# Minibinder substitutions against a DUF2849 domain-containing protein

The target is a DUF2849 domain-containing protein from Paracoccaceae.

Target sequence: MSRKFIPGVISANDLREGHVVYMNDAGRWVLRLSDAAYLDDPVIAEMWLSIANAQTDRVVGAYLAPATLGPNGPEPAHFREAFRASGPSIEIPGS

Starting minibinder: SEKEIERALYLLIIMANSPPGKGPFAVLYEMLGGNAERVKNLIKKVAERHDDVSPKDVEKAISIIEELANQ

Predicted structure:
Amino acid sequence: MSRKFIPGVISANDLREGHVVYMNDAGRWVLRLSDAAYLDDPVIAEMWLSIANAQTDRVVGAYLAPATLGPNGPEPAHFREAFRASGPSIEIPGS
Amino acid sequence: SEKEIERALYLLIIMANSPPGKGPFAVLYEMLGGNAERVKNLIKKVAERHDDVSPKDVEKAISIIEELANQ
């Protein structure tokens, strides 16, 4: 992030199956964005991301996916994250 | 990788007396095979490499690992 931290969730793809996963409050990988840990502190986010990136035998492509906090947990901050959360883990061309 | 584990550990040590508490230490402990001696040795190694790590944070981090080992 340049000057502004944007809160979010840690997302990656399962190494073996390729589907989208999110990290929850216990540091475990879950399937639903709404079950993910909402990270609004840049130091905490960096710490969890460092852990996620160390798990090279379980996940690939870990990053902080922008999210907003809704009544039932994290929600997508914009279209790309909504699409990623809603179906098969395929890239969206040109988006 | 080893660099990302050490970076995570550094961040955990400086936050040892602050939220988010014990949860991230538990994940790192499990990643390192549930080996308390190995994790404590890494804490000391990381603390030696970083002038901004306080003895209070190191003591708290070690106590958290010892608690995890006794569960």

All structures and effects on binding described here are a model's predictions, not measurements.

## Leu12Ala

Leu12, in the binder's first helix, rests against target Met47. Shortening it to alanine gives a large predicted gain, and the variant becomes the current lead. Ala12 only grazes Met47, but binder Pro20 now reaches target Met47 and Trp48. The leucine probably crowds the interface, and a methyl group lets its neighbors settle closer.

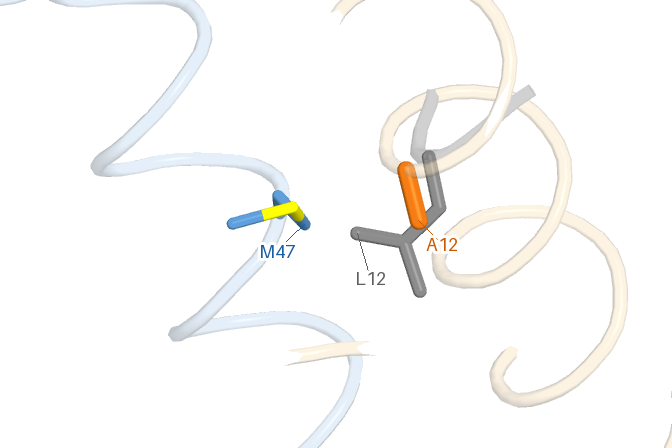
Leu12Ala beside Met47, with the old side chain in gray, the new one in orange and target residues in blue. Here and below, any dashes link polar atoms that lie close in one sampled model; the description keeps to bonds found in a majority of the models.

## Glu4Gln + Ala8Met + Leu28Met

Binder Glu4 touches target Asn53 and Ala54, Ala8 meets Ser50 and Ile51, and Leu28, in the second helix, also contacts Ile51. The variant scores far below the current lead and has no reliable docking position. Methionine may be too long for the space at position 8, though any of the three substitutions could be responsible.

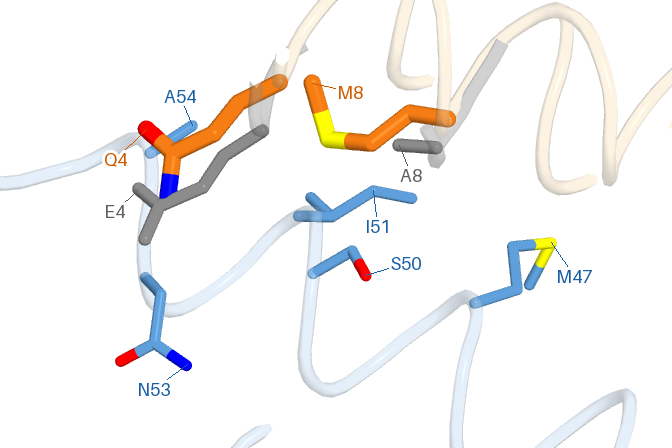
Ala8Met and Glu4Gln with target Met47, Ser50, Ile51, Asn53 and Ala54.

## Glu4Trp + Leu11His

Along the binder's first helix, Glu4 lies against target Asn53 and Ala54, and Leu11 against Glu46 and Met47. This pair is computed to be unfavorable and is dropped. Both new rings keep the old partners; Trp4 adds target Ser50, while His11 and binder Ile14 reach Val43. The contacts do not explain the result, and show that touching more of the target need not help.

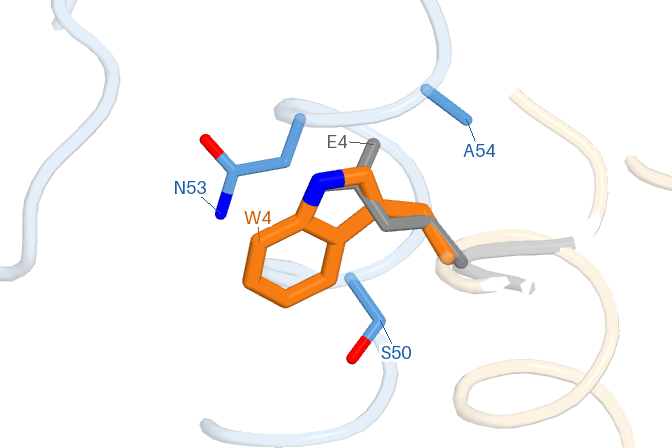
Glu4Trp with target Ser50, Asn53 and Ala54.

## Met15Val

Binder Met15, further along the first helix, covers target Val43 and Ile44. Valine here scores above the current lead and is carried forward. Its partners are the same, so the benefit may lie in fit: a compact, branched group can cover this nonpolar patch without the cost of immobilizing a flexible methionine.

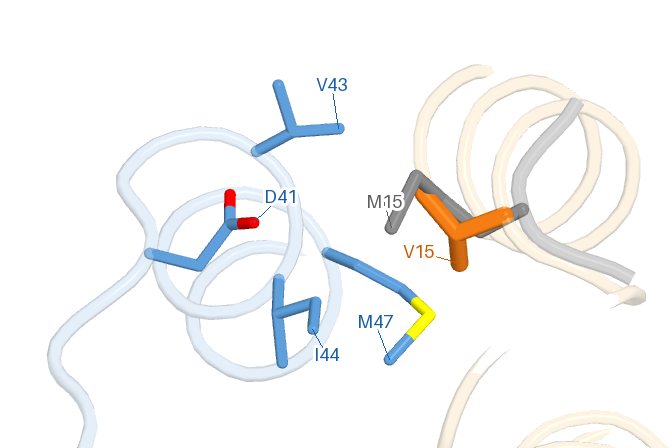
Met15Val with target Asp41, Val43, Ile44 and Met47.

## Glu4Leu + Ile5Gln + Ala12Asp

Binder Glu4 contacts target Asn53 and Ala54, Ile5 touches Ala54, and Ala12 now sits against Met47. The result is a large predicted loss, with no dependable model of the complex. Asp12 is a plausible cause, since it would press a charge against a nonpolar side chain, but its effect is not separated from the others.

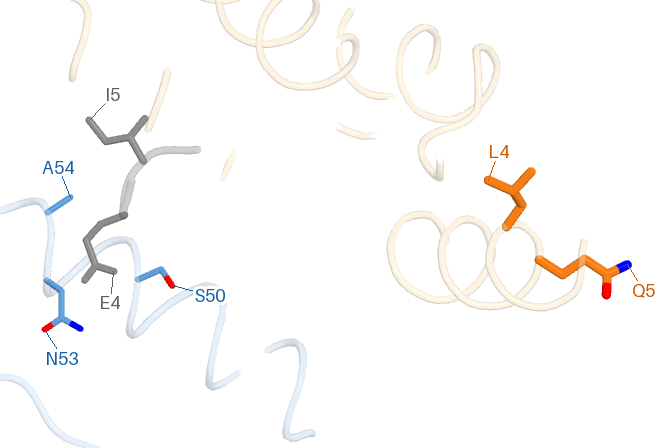
Glu4Leu and Ile5Gln, overlaid on the earlier design's pose, with target Ser50, Asn53 and Ala54.

## Glu4Asn + Pro24Trp + Val27Asn

Binder Glu4 adjoins target Asn53 and Ala54. In the second helix, Pro24 lies on target Met47 and Trp48, and Val27 on Trp48. Together the substitutions are computed to be strongly unfavorable, and the binder's placement becomes uncertain. A bulky indole at 24 may not fit, and an amide at 27 would weaken the nonpolar cover over Trp48.

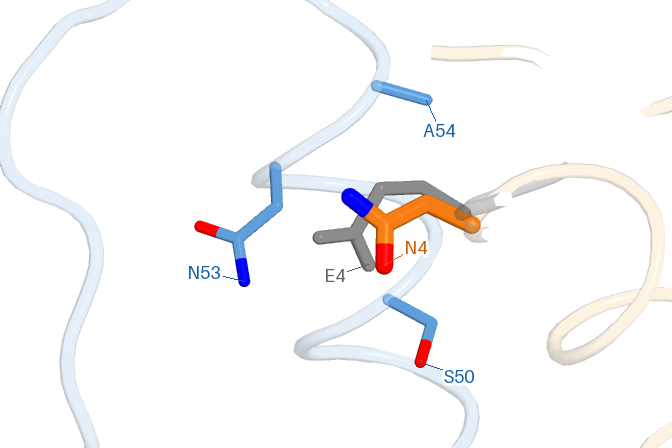
Glu4Asn, overlaid on the earlier design's pose, with target Ser50, Asn53 and Ala54.

## Leu11Tyr + Pro24Gly

Binder Leu11 meets target Glu46 and Met47, while Pro24 meets Met47 and Trp48. The pair brings a predicted gain and joins the current lead. Tyr11 keeps leucine's partners and adds target Val43, which binder Ile14 also reaches. Gly24 only brushes Met47, Trp48 and Ile51, and binder Pro20 loses Met47 and Trp48. Tyrosine may offer a broader packing face, or glycine may relieve crowding; the credit cannot be divided.

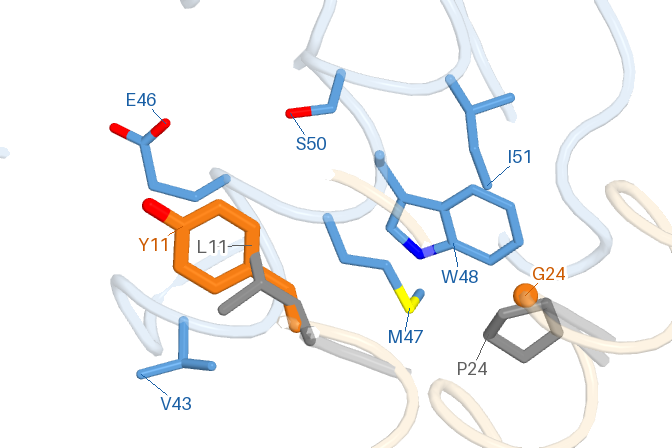
Leu11Tyr and Pro24Gly with target Val43, Glu46, Met47, Trp48, Ser50 and Ile51.

## Gly21Thr

Gly21, early in the binder's second helix, is only just in contact with target Met47. With threonine, the design scores far below the current lead. Thr21 finds no stable partner, and neighboring Pro20 loses target Ile44. Glycine probably permits a backbone shape or close approach that a branched residue cannot, so even a residue with little contact can matter.

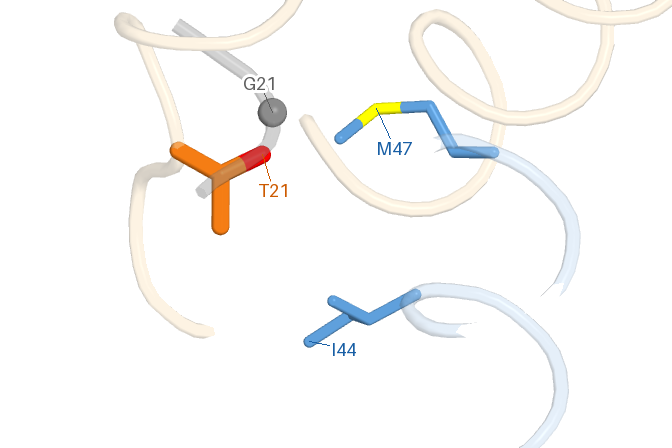
Gly21Thr with target Ile44 and Met47.

## Pro20Ala + Leu28Lys + Glu30Arg

Binder Pro20 rests on target Ile44 and Leu28 on Ile51, while Glu30 lies at the margin of contact with Arg28. A large predicted loss follows, and no trustworthy binding mode emerges. Lys28 would bring charge to a nonpolar contact, and Arg30 could repel the target's arginine. This variant alone cannot distinguish these effects from the removal of proline.

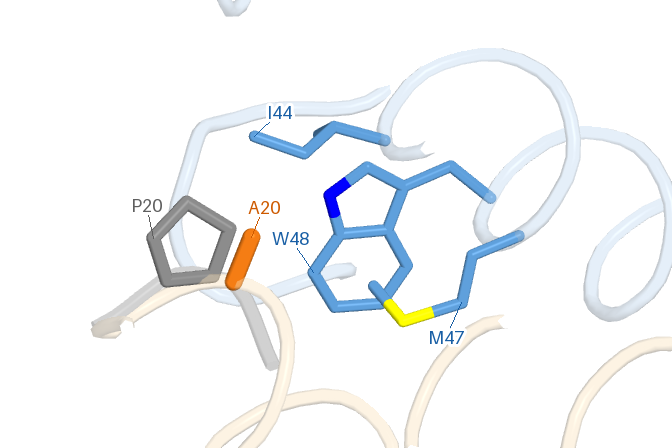
Pro20Ala, overlaid on the earlier design's pose, with target Ile44, Met47 and Trp48.

## Glu4Asp + Pro20Asp

Binder Glu4 touches target Asn53 and Ala54, and Pro20 touches Ile44. The double aspartate variant is computed to be roughly neutral, so the current lead stays. Both residues keep their partners, and Asp20 adds a hydrogen bond to target Trp48. The cost of taking a carboxylate out of water may offset that bond. Proline is evidently not essential at 20, at least in this pairing.

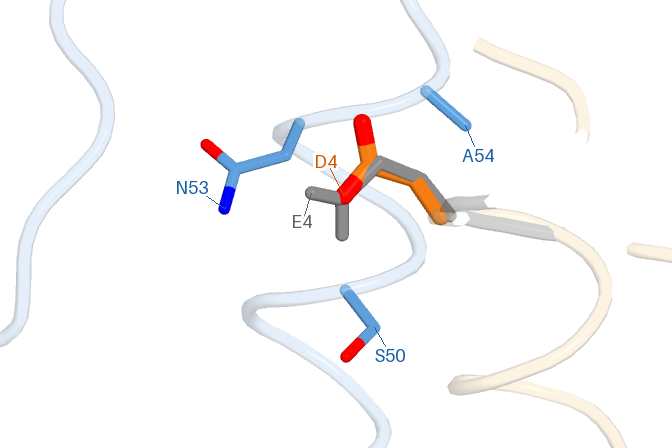
Glu4Asp with target Ser50, Asn53 and Ala54.

## Ala12Ile

Binder Ala12 presents its methyl group to target Met47. Isoleucine is computed to be strongly unfavorable here. The binder shifts, placing Ile12 against target Ile51 instead; binder Arg7 loses Ser50, and Tyr11 and Ile14 both lose Val43. The larger side chain apparently cannot fit without displacing the helix.

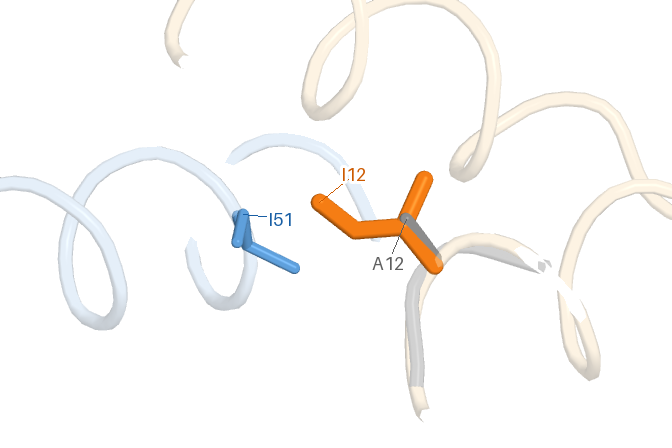
Ala12Ile with target Ile51, the old binder overlaid on the new pose.

## Ile5Val + Arg7Met + Gly24Glu

Binder Ile5 grazes target Ala54, Arg7 lies against Ser50, and Gly24 skims Met47, Trp48 and Ile51. This variant falls far below the current lead in score, without a credible docked structure. Glu24 would put a carboxylate among three nonpolar residues, and Met7 cannot form the salt bridge that arginine makes with target Glu46 in the starting design. Either could contribute.

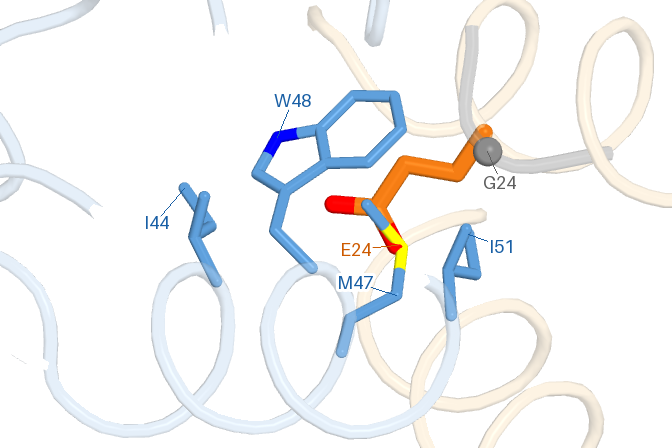
Gly24Glu, overlaid on the earlier design's pose, with target Ile44, Met47, Trp48 and Ile51.

## Glu4Met + Tyr11Ile + Leu28Arg

Binder Glu4 borders target Asn53 and Ala54, Tyr11 spans Val43, Glu46 and Met47, and Leu28 contacts Ile51. The predicted loss is large, and the model cannot place the binder with confidence. Isoleucine lacks tyrosine's reach, and arginine again introduces charge beside Ile51, though neither substitution is tested alone.

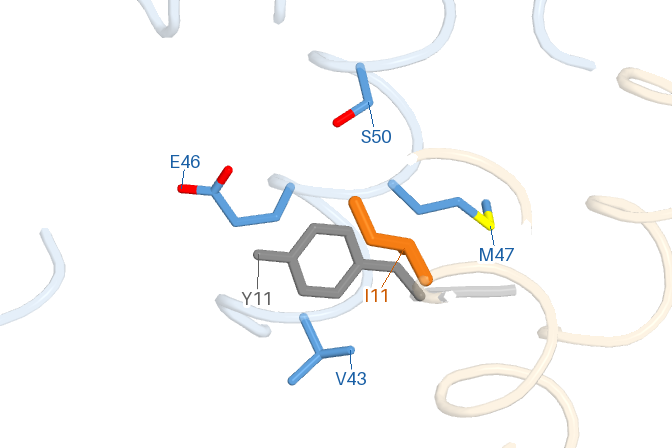
Tyr11Ile, overlaid on the earlier design's pose, with target Val43, Glu46, Met47 and Ser50.

## Leu28Lys

Binder Leu28, which lies against target Ile51, now changes by itself. Lysine scores far below the current lead and leaves the docking unresolved. This substitution is thus sufficient for a large predicted loss like that of the earlier triple variant containing it. Leucine's compact nonpolar shape probably matters, consistent with the poor showing of the variants carrying arginine or methionine here.

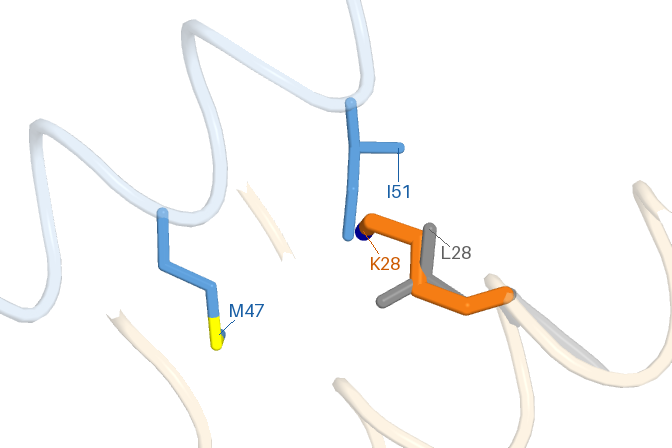
Leu28Lys, overlaid on the earlier design's pose, with target Met47 and Ile51.

## Ala12Val

Binder Ala12, facing target Met47, gains two methyl groups. The predicted loss is large, and no reliable complex is obtained. Taken with leucine and isoleucine, this suggests that the site has little room beyond alanine. Valine's branching next to the backbone may also strain the helix.

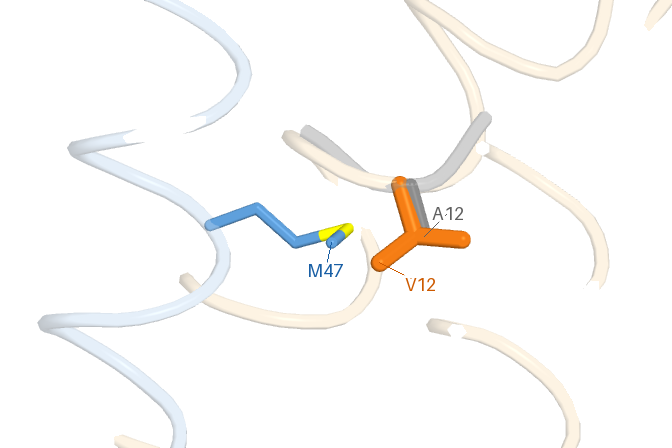
Ala12Val, overlaid on the earlier design's pose, with target Met47.

## Glu4Lys + Gly23Asn + Asp57Asn

Binder Glu4 contacts target Asn53 and Ala54, Gly23 lightly touches Trp48, and Asp57, in the fourth helix, has no persistent target partner. The combination is computed to be favorable and becomes the current lead.

Asn23 lies against Trp48 and hydrogen bonds to the backbone of target Asp25, in a loop, while binder Val27 gains target Gly27. Lys4 keeps only Ala54, Asn57 still has no steady contact, and binder Arg7 and Tyr11 lose Ser50 and Val43, respectively. The new hydrogen bond is a plausible source of the gain, but so is the removal of two acidic groups from a binder facing an acidic target.

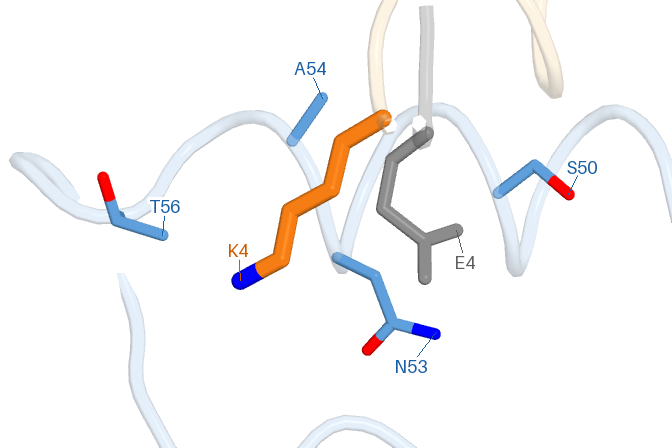
Glu4Lys with target Ser50, Asn53, Ala54 and Thr56.

## The resulting design

The best design carries Glu4Lys + Leu11Tyr + Leu12Ala + Met15Val + Gly23Asn + Pro24Gly + Asp57Asn. It scores far above the starting minibinder, and its interface is predicted with confidence.

Final sequence: SEKKIERALYYAIIVANSPPGKNGFAVLYEMLGGNAERVKNLIKKVAERHDDVSPKNVEKAISIIEELANQ

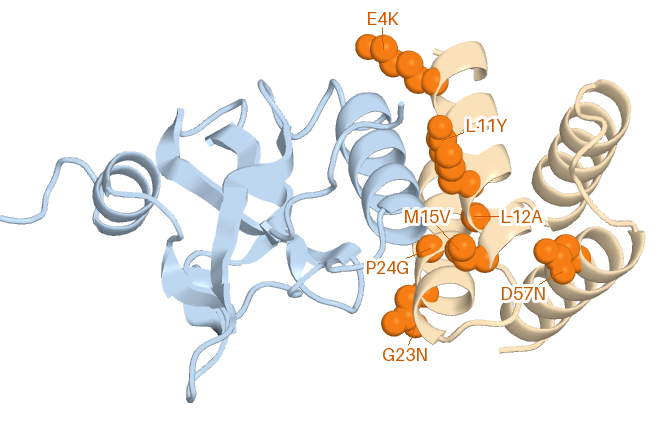
The final complex, with the target in pale blue, the binder in pale orange and side chains that differ from the start as orange spheres.

## What this target asks of a binder

The predictions favor two binder helices fitted closely against the target helix running from Val43 to Ala54. On the first, they favor alanine at 12, opposite target Met47, and compact valine at 15, over Val43 and Ile44. Ile14 also covers Val43, and Ala8 meets Ser50 and Ile51. On the second, they favor glycine at 21 and leucine at 28, against Ile51. Pro20 on Ile44, Val27 on Trp48 and Met31 on Ala54 and Gln55 complete the modelled packing. Tyr11, over Glu46 and Met47, and Gly24 are supported only as a pair.

Polar groups appear best placed around this nonpolar center. In the final model, binder Arg7 and Glu30 form salt bridges with target Glu46 and Arg28, and Asn23 bonds to the backbone of target Asp25. Position 4 accepts either charge in the combinations tested.

The clearest things to avoid are side chains larger than alanine at 12, threonine at 21 and lysine at 28. Bulk at 8 or 24 and charge at 12 or 24 are also suspect, on the weaker evidence of combined substitutions. Overall, the predictions reward a close, uncrowded fit more consistently than added contacts.